Mutating a minibinder against a fungal NAD(P)-binding domain-containing protein

The target is an NAD(P)-binding domain-containing protein from fungi.

Target sequence: MAIHAYLSGSTGLVGSHILATLANTSGFSSITTFGRRAPPSPPTSATFTPLTNSDSSRWKDQLSSQLSRSSAGGAVFFSALGTTRAKAGGLEAQRKIDHDLPVSLATGLAADKHQERKVFVLISSAGASTSSLFPYSRMKGDTEAAVEALEGLAHVVILRPGLIVGTRRQEDSRPTEYVARCVANFMGKVLGNWGKDFWAQDAEVIARAAVSAGVRCAEGGVKERVWVLGQSDIVRLGRTEWGKKN

Starting binder sequence: DEYFRRVKRRFRRALRRARRAIRRAQREGSDESFSRARRAMRDLANLLAQIAADYPDPGDADAFFERLLR

Every structure and every change in binding described here is a computed prediction, and none is a measurement.

Q: With the starting binder as the reference, is the predicted effect of its Ala61 to Val mutation on affinity positive, negative, or null?

A: Null. Ala61, in the binder's third helix, has no lasting contact with the target. The larger valine reaches target Cys182, but this brings no clear advantage, and the reference stays.

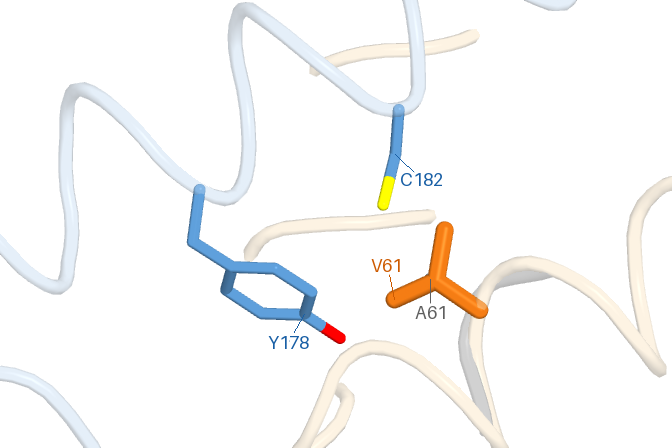
Ala61 to Val beside target Tyr178 and Cys182, with the old side chain gray, the new one orange and target residues blue. Each close-up shows one of several predicted models, with close polar atoms joined by dashes; a bond that most other predictions lack is treated as absent in the text.

Q: Is the Arg70 to Glu mutant a predicted improvement over the reference for binding the target?

A: No, it's on par. Neither side chain engages the target steadily from the binder's tail, which probably explains why reversing the charge matters little. Elsewhere, binder Pro56 meets target Arg85 and Ala86. The mutation is not kept.

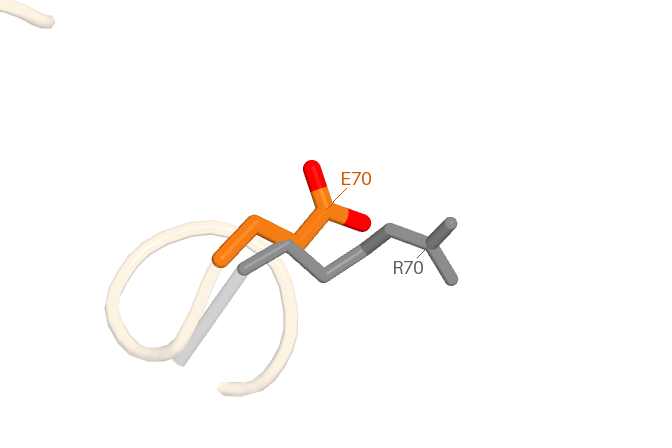
Arg70 to Glu, with no target residue near enough to draw.

Q: Do Phe65 to Tyr and Glu66 to Leu together reduce the binder's predicted affinity?

A: No, they leave it as is. In the third helix, tyrosine keeps phenylalanine's contacts with target Cys182 and Phe186 but loses Val183. Leucine replaces a salt bridge to target Lys189 with simple packing against it. The trade is tolerated, but the reference is unchanged.

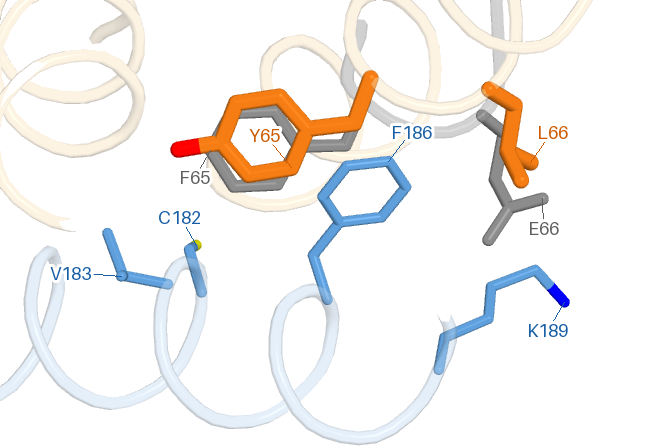
Phe65 to Tyr and Glu66 to Leu, with target Cys182, Val183, Phe186 and Lys189.

Q: In what direction, if any, would Met41 to Glu move predicted binding?

A: Upward, and this mutant becomes the reference. In the second helix, glutamate lies against target Leu191, Trp194 and Phe198, just as methionine does. Binder Ala37 also reaches target Trp194, and binder Pro56 reaches target Ala86. A charge among such hydrophobic neighbors is usually costly, and the contacts do not readily explain the gain.

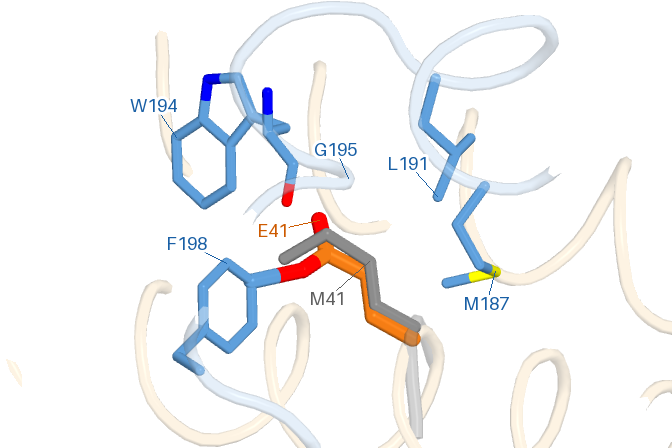
Met41 to Glu, with target Met187, Leu191, Trp194, Gly195 and Phe198.

Q: Is the computed effect of Arg38 to Phe with Arg42 to Thr on affinity positive, negative, or null?

A: Strongly negative, so both are dropped. On the second helix, Phe38 keeps arginine's contact with target Phe198 and adds Trp199. Arg42 rests against target Trp199 and Gln231, which the short threonine only grazes. Lost reach or lost positive charge may be responsible, but the two mutations cannot be separated.

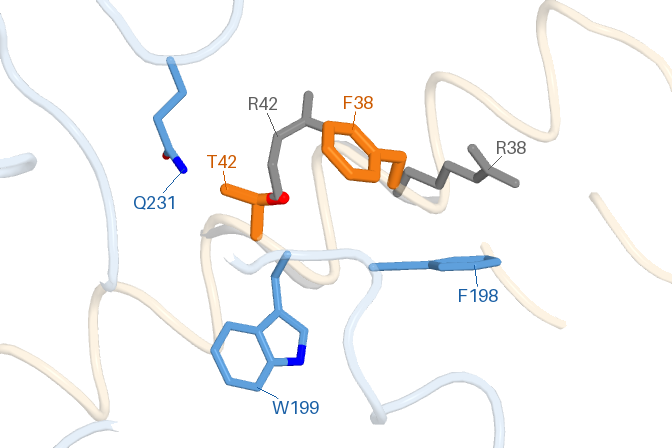
Arg38 to Phe and Arg42 to Thr, with target Phe198, Trp199 and Gln231.

Q: Is the Ala53 to Leu mutant expected to bind better than the reference?

A: No, it's a step backward, and it is set aside. This second-helix alanine sits against target Tyr136. Leucine keeps that contact and adds Val179, while binder Glu41 meets target Gly195. More contact need not mean a better fit, and this spot may have comfortable room only for a small side chain.

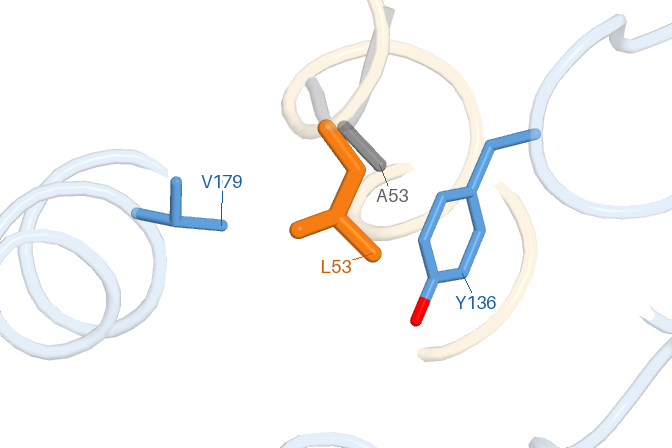
Ala53 to Leu, with target Tyr136 and Val179.

Q: Do Ala45 to Phe, Gln50 to Met and Ile51 to Trp reduce the modelled affinity?

A: Yes, sharply, and the reference stands. In its second helix, Ala45 fits against target Met187 and Trp199, Gln50 and Ile51 touch target Phe134, and Gln50 hydrogen-bonds to target Ser137. The mutant cannot be placed reliably on the target, so its contacts are unknown. Crowding by the large rings and loss of the glutamine amide are plausible causes.

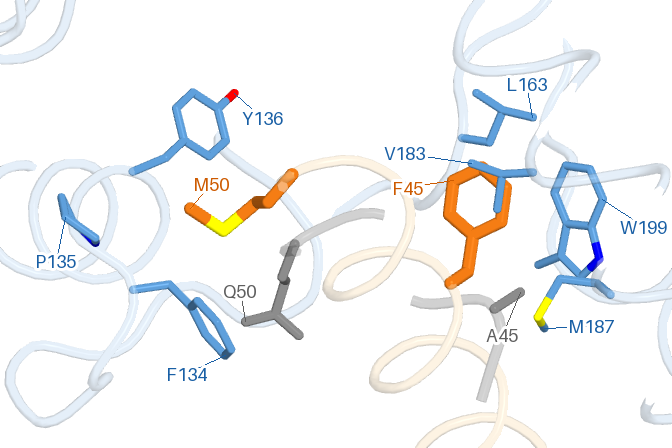
Ala45 to Phe and Gln50 to Met, with target residues including Phe134, Met187 and Trp199.

Q: Which way, if at all, would Tyr3 to Arg, Phe34 to Leu and Leu69 to Ala move predicted binding?

A: Downward, so none is kept. In the first helix, Arg3 swaps tyrosine's packing against target Leu133 for a hydrogen bond to its backbone. In the second, Leu34 still touches target Trp194. In the third, Ala69 retains target Phe186 but loses Lys189. The backbone of binder Ala52 gains a hydrogen bond to target Tyr178. Reduced hydrophobic surface may outweigh the new bonds, though no single mutation can be blamed.

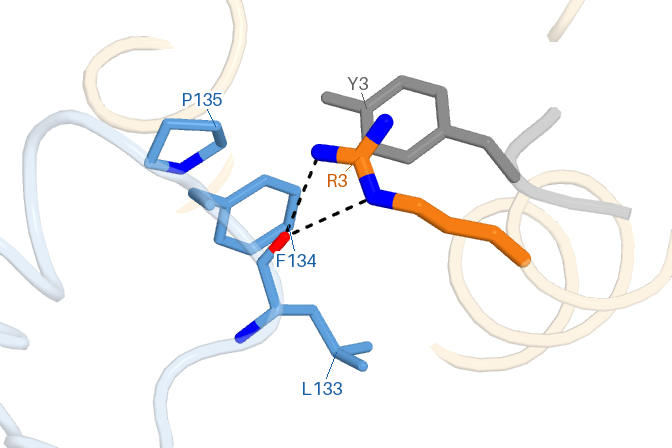
Tyr3 to Arg, with target Leu133, Phe134 and Pro135.

Q: Is the predicted effect of Val7 to Phe with Pro58 to Phe on affinity positive, negative, or null?

A: Negative, by a wide margin, and both are discarded. Val7 in the first helix nestles against target Leu133 and Phe134, and Pro58 at the start of the third meets target Tyr178. No trustworthy arrangement emerges for the mutant complex, so the idea that either ring is too bulky remains a guess.

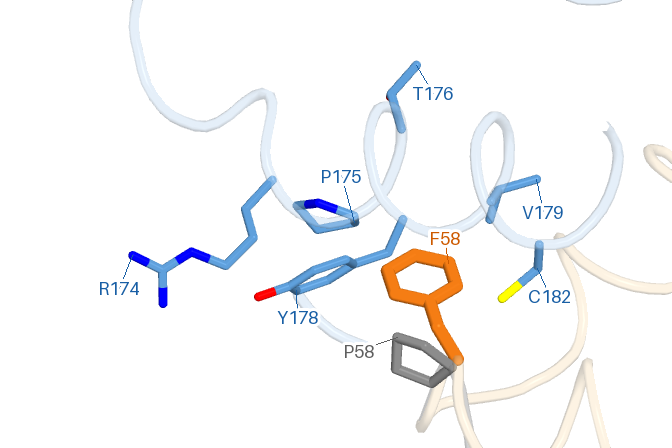
Pro58 to Phe, with target residues including Tyr178, Val179 and Cys182.

Q: Does the mutant carrying Leu48 to Val and Phe65 to Met improve on the reference in computed binding?

A: No, it falls behind and is not adopted. Leu48 and Phe65, from the second and third helices, cover a hydrophobic face of a target helix. Val48 keeps target Val183 and Phe186 but loses Met187, while Met65 keeps target Cys182 and Phe186 but loses Val183. Thinner coverage is a likely cause, although the earlier Tyr65 mutant gives up Val183 with no net penalty.

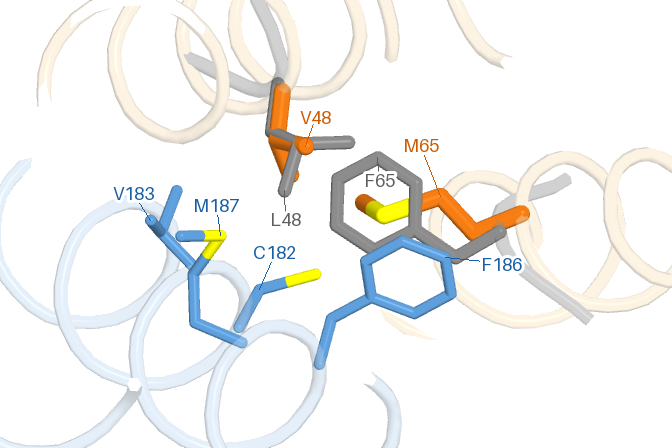
Leu48 to Val and Phe65 to Met, with target Cys182, Val183, Phe186 and Met187.

Q: Does Ile22 to Met reduce the binder's expected affinity?

A: Yes, it reduces it, so isoleucine stays. From the first helix, Ile22 touches target Leu191 and Trp194, whereas methionine holds only Trp194. Both side chains are hydrophobic, which suggests that shape matters here: branched isoleucine may fill the space better than slender, flexible methionine.

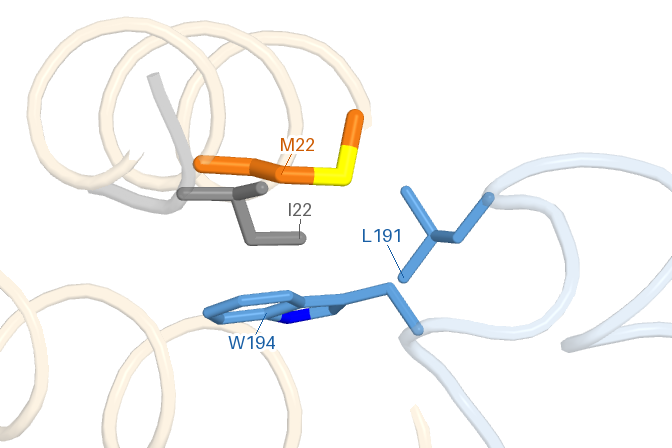
Ile22 to Met, with target Leu191 and Trp194.

Q: In what direction, if any, would Asp57 to Ser, Pro58 to Glu and Ala61 to Val move modelled binding?

A: Upward, and all three enter the reference. Where a loop leads into the third helix, Ser57 brushes target Tyr178, while aspartate has no stable partner. Glu58 exchanges proline's Tyr178 contact for a salt bridge to target Arg181 and packing against Cys182. Val61, unlike alanine, reaches target Tyr178 and Cys182. Since Val61 alone is neutral in the starting binder, the salt bridge is an attractive explanation, but the mutations may act together.

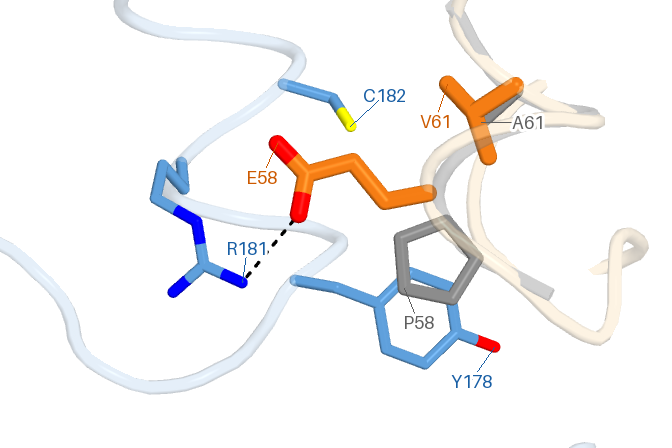
Pro58 to Glu and Ala61 to Val, with target Tyr178, Arg181 and Cys182.

Q: Is the expected effect of Gln50 to Arg with Ala53 to Leu on affinity positive, negative, or null?

A: Heavily negative, and neither is retained. Arg50 keeps target Phe134 and adds Leu163, but loses the hydrogen bond to Ser137. Leu53 extends beyond target Tyr136 to Leu163 and Val179. Nearby, binder Asn46 switches its hydrogen bond from target Gln231 to the Leu163 backbone. Leu53 is unfavorable alone in an earlier reference, and the disturbed hydrogen bonds may add to that cost.

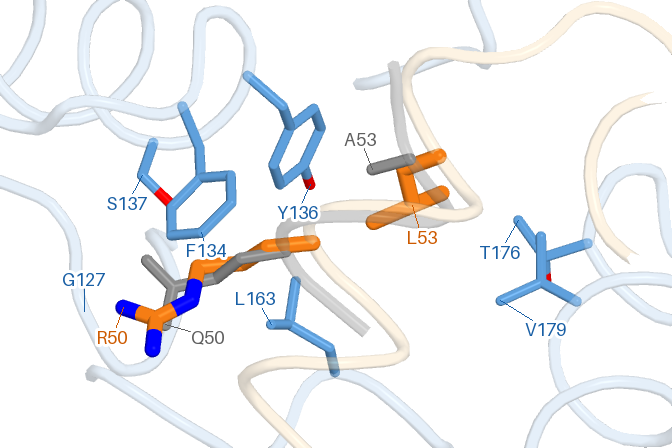
Gln50 to Arg and Ala53 to Leu, with target residues including Phe134, Tyr136, Ser137 and Leu163.

Q: Is the mutant with Arg10 to Leu and Gln26 to Glu a predicted improvement in binding?

A: Yes, an improvement, and it becomes the reference. Both sites lie in the first helix. Arg10 leans on target Leu133, whereas leucine only skims Leu133 and Phe134. Glu26 turns a glancing contact with target Trp194 into a hydrogen bond, for which a carboxylate is a good acceptor. Binder Glu41 also leaves target Trp194 and Phe198 to touch Met187 and hydrogen-bond to the Gly195 backbone. These bonds may explain the gain, though neither mutation is tested alone.

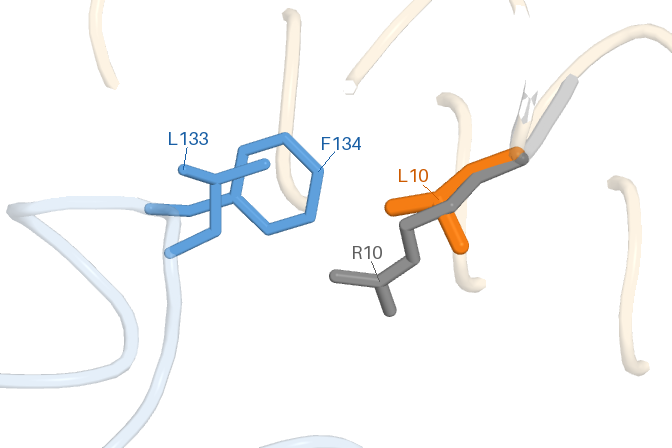
Arg10 to Leu, with target Leu133 and Phe134.

Q: Do Arg38 to His and Asp54 to Pro reduce the computed affinity?

A: Yes, greatly, so the reference holds. His38 still touches target Trp194, but loses arginine's hydrogen bond to that residue's backbone and its contact with Phe198. Asp54, ending the second helix, forms a salt bridge with target Arg85, hydrogen-bonds to Arg85 and Tyr136, and lies against both and Pro135. Proline keeps only the packing against Arg85. Its lack of a charge and a backbone NH may account for part of the pair's decline.

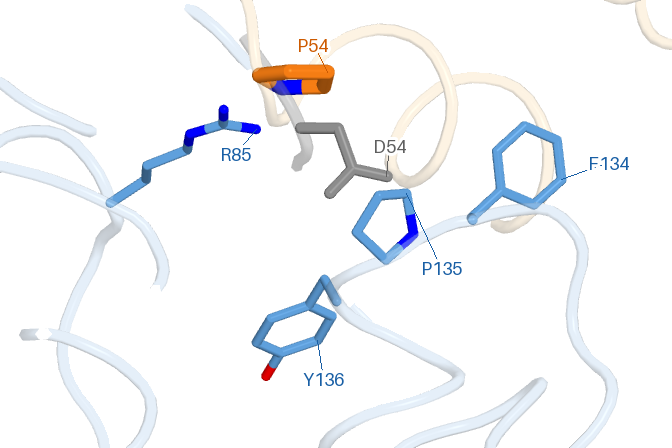
Asp54 to Pro, with target Arg85, Phe134, Pro135 and Tyr136.

Q: Which way, if at all, would Ala49 to Val and Asp62 to Thr shift predicted binding?

A: Upward, and both join the reference. In the second helix, Ala49 hardly reaches target Leu163, Val179 and Val183, while valine settles against Leu163 and Val183. In the third, position 62 only grazes target Cys182 with either side chain. Binder Glu41 regains target Phe198. Better hydrophobic filling is a plausible cause, though removing the charge at 62 could also contribute.

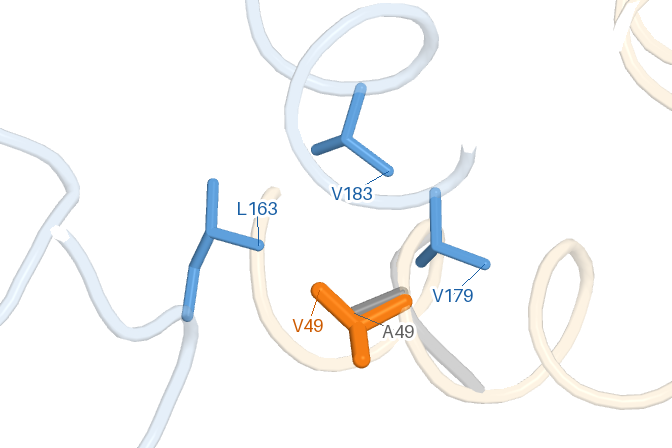
Ala49 to Val, with target Leu163, Val179 and Val183.

Q: Is the modelled effect of Arg38 to Glu with Pro56 to Trp on affinity positive, negative, or null?

A: Very negative, and neither is carried forward. Glu38 keeps target Phe198 but loses Trp194. The loop residue Pro56 lightly touches target Arg85, Ala86 and Tyr178, whereas tryptophan spreads over Arg85, Ala86, Gly89 and Gly90, and binder Asp54 loses its packing against Arg85. The charge reversal, a disturbed loop, or both may be responsible.

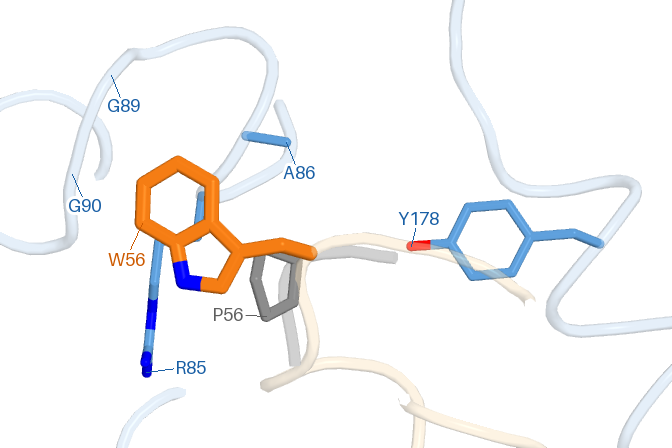
Pro56 to Trp, with target Arg85, Ala86, Gly89, Gly90 and Tyr178.

The best design overall carries Arg10 to Leu, Gln26 to Glu, Met41 to Glu, Ala49 to Val, Asp57 to Ser, Pro58 to Glu, Ala61 to Val and Asp62 to Thr. It is predicted to bind far better than the starting binder, and its interface is modelled with confidence.

Final binder sequence: DEYFRRVKRLFRRALRRARRAIRRAEREGSDESFSRARRAERDLANLLVQIAADYPSEGDVTAFFERLLR

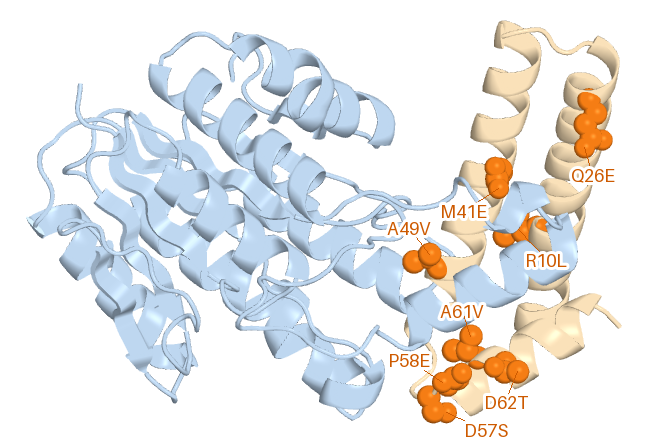
The whole final complex, with the target pale blue, the binder pale orange and side chains that differ from the start as orange spheres.

Against this target, the predictions favor a closely fitted hydrophobic center. Binder Leu44, Leu48, Val49 and Phe65 together cover target Leu163 and the helical face from Cys182 to Leu191. A branched Ile22 meets target Leu191 and Trp194, and a small Ala53 suits target Tyr136. Binder Tyr3, Val7, Leu47 and Ile51 supply nonpolar surface for target Leu133 and Phe134.

Around that center, the favored designs offer matched polar partners. Acidic binder residues at 54 and 58 pair with target Arg85 and Arg181, and glutamates at 26 and 41 hydrogen-bond to target Trp194 and the Gly195 backbone. Binder amides at 46 and 50 bond to target Gln231 and Ser137. The salt bridge from binder Glu66 appears more dispensable.

The predictions argue most directly against methionine at binder position 22 and leucine at 53. On the less certain evidence of combined mutations, they also favor keeping the arginines at 38 and 42, preserving Gln50 and Asp54, leaving the hydrophobic side chains at 34, 48, 65 and 69 full-sized, and avoiding large aromatic rings at 7, 45, 51, 56 and 58.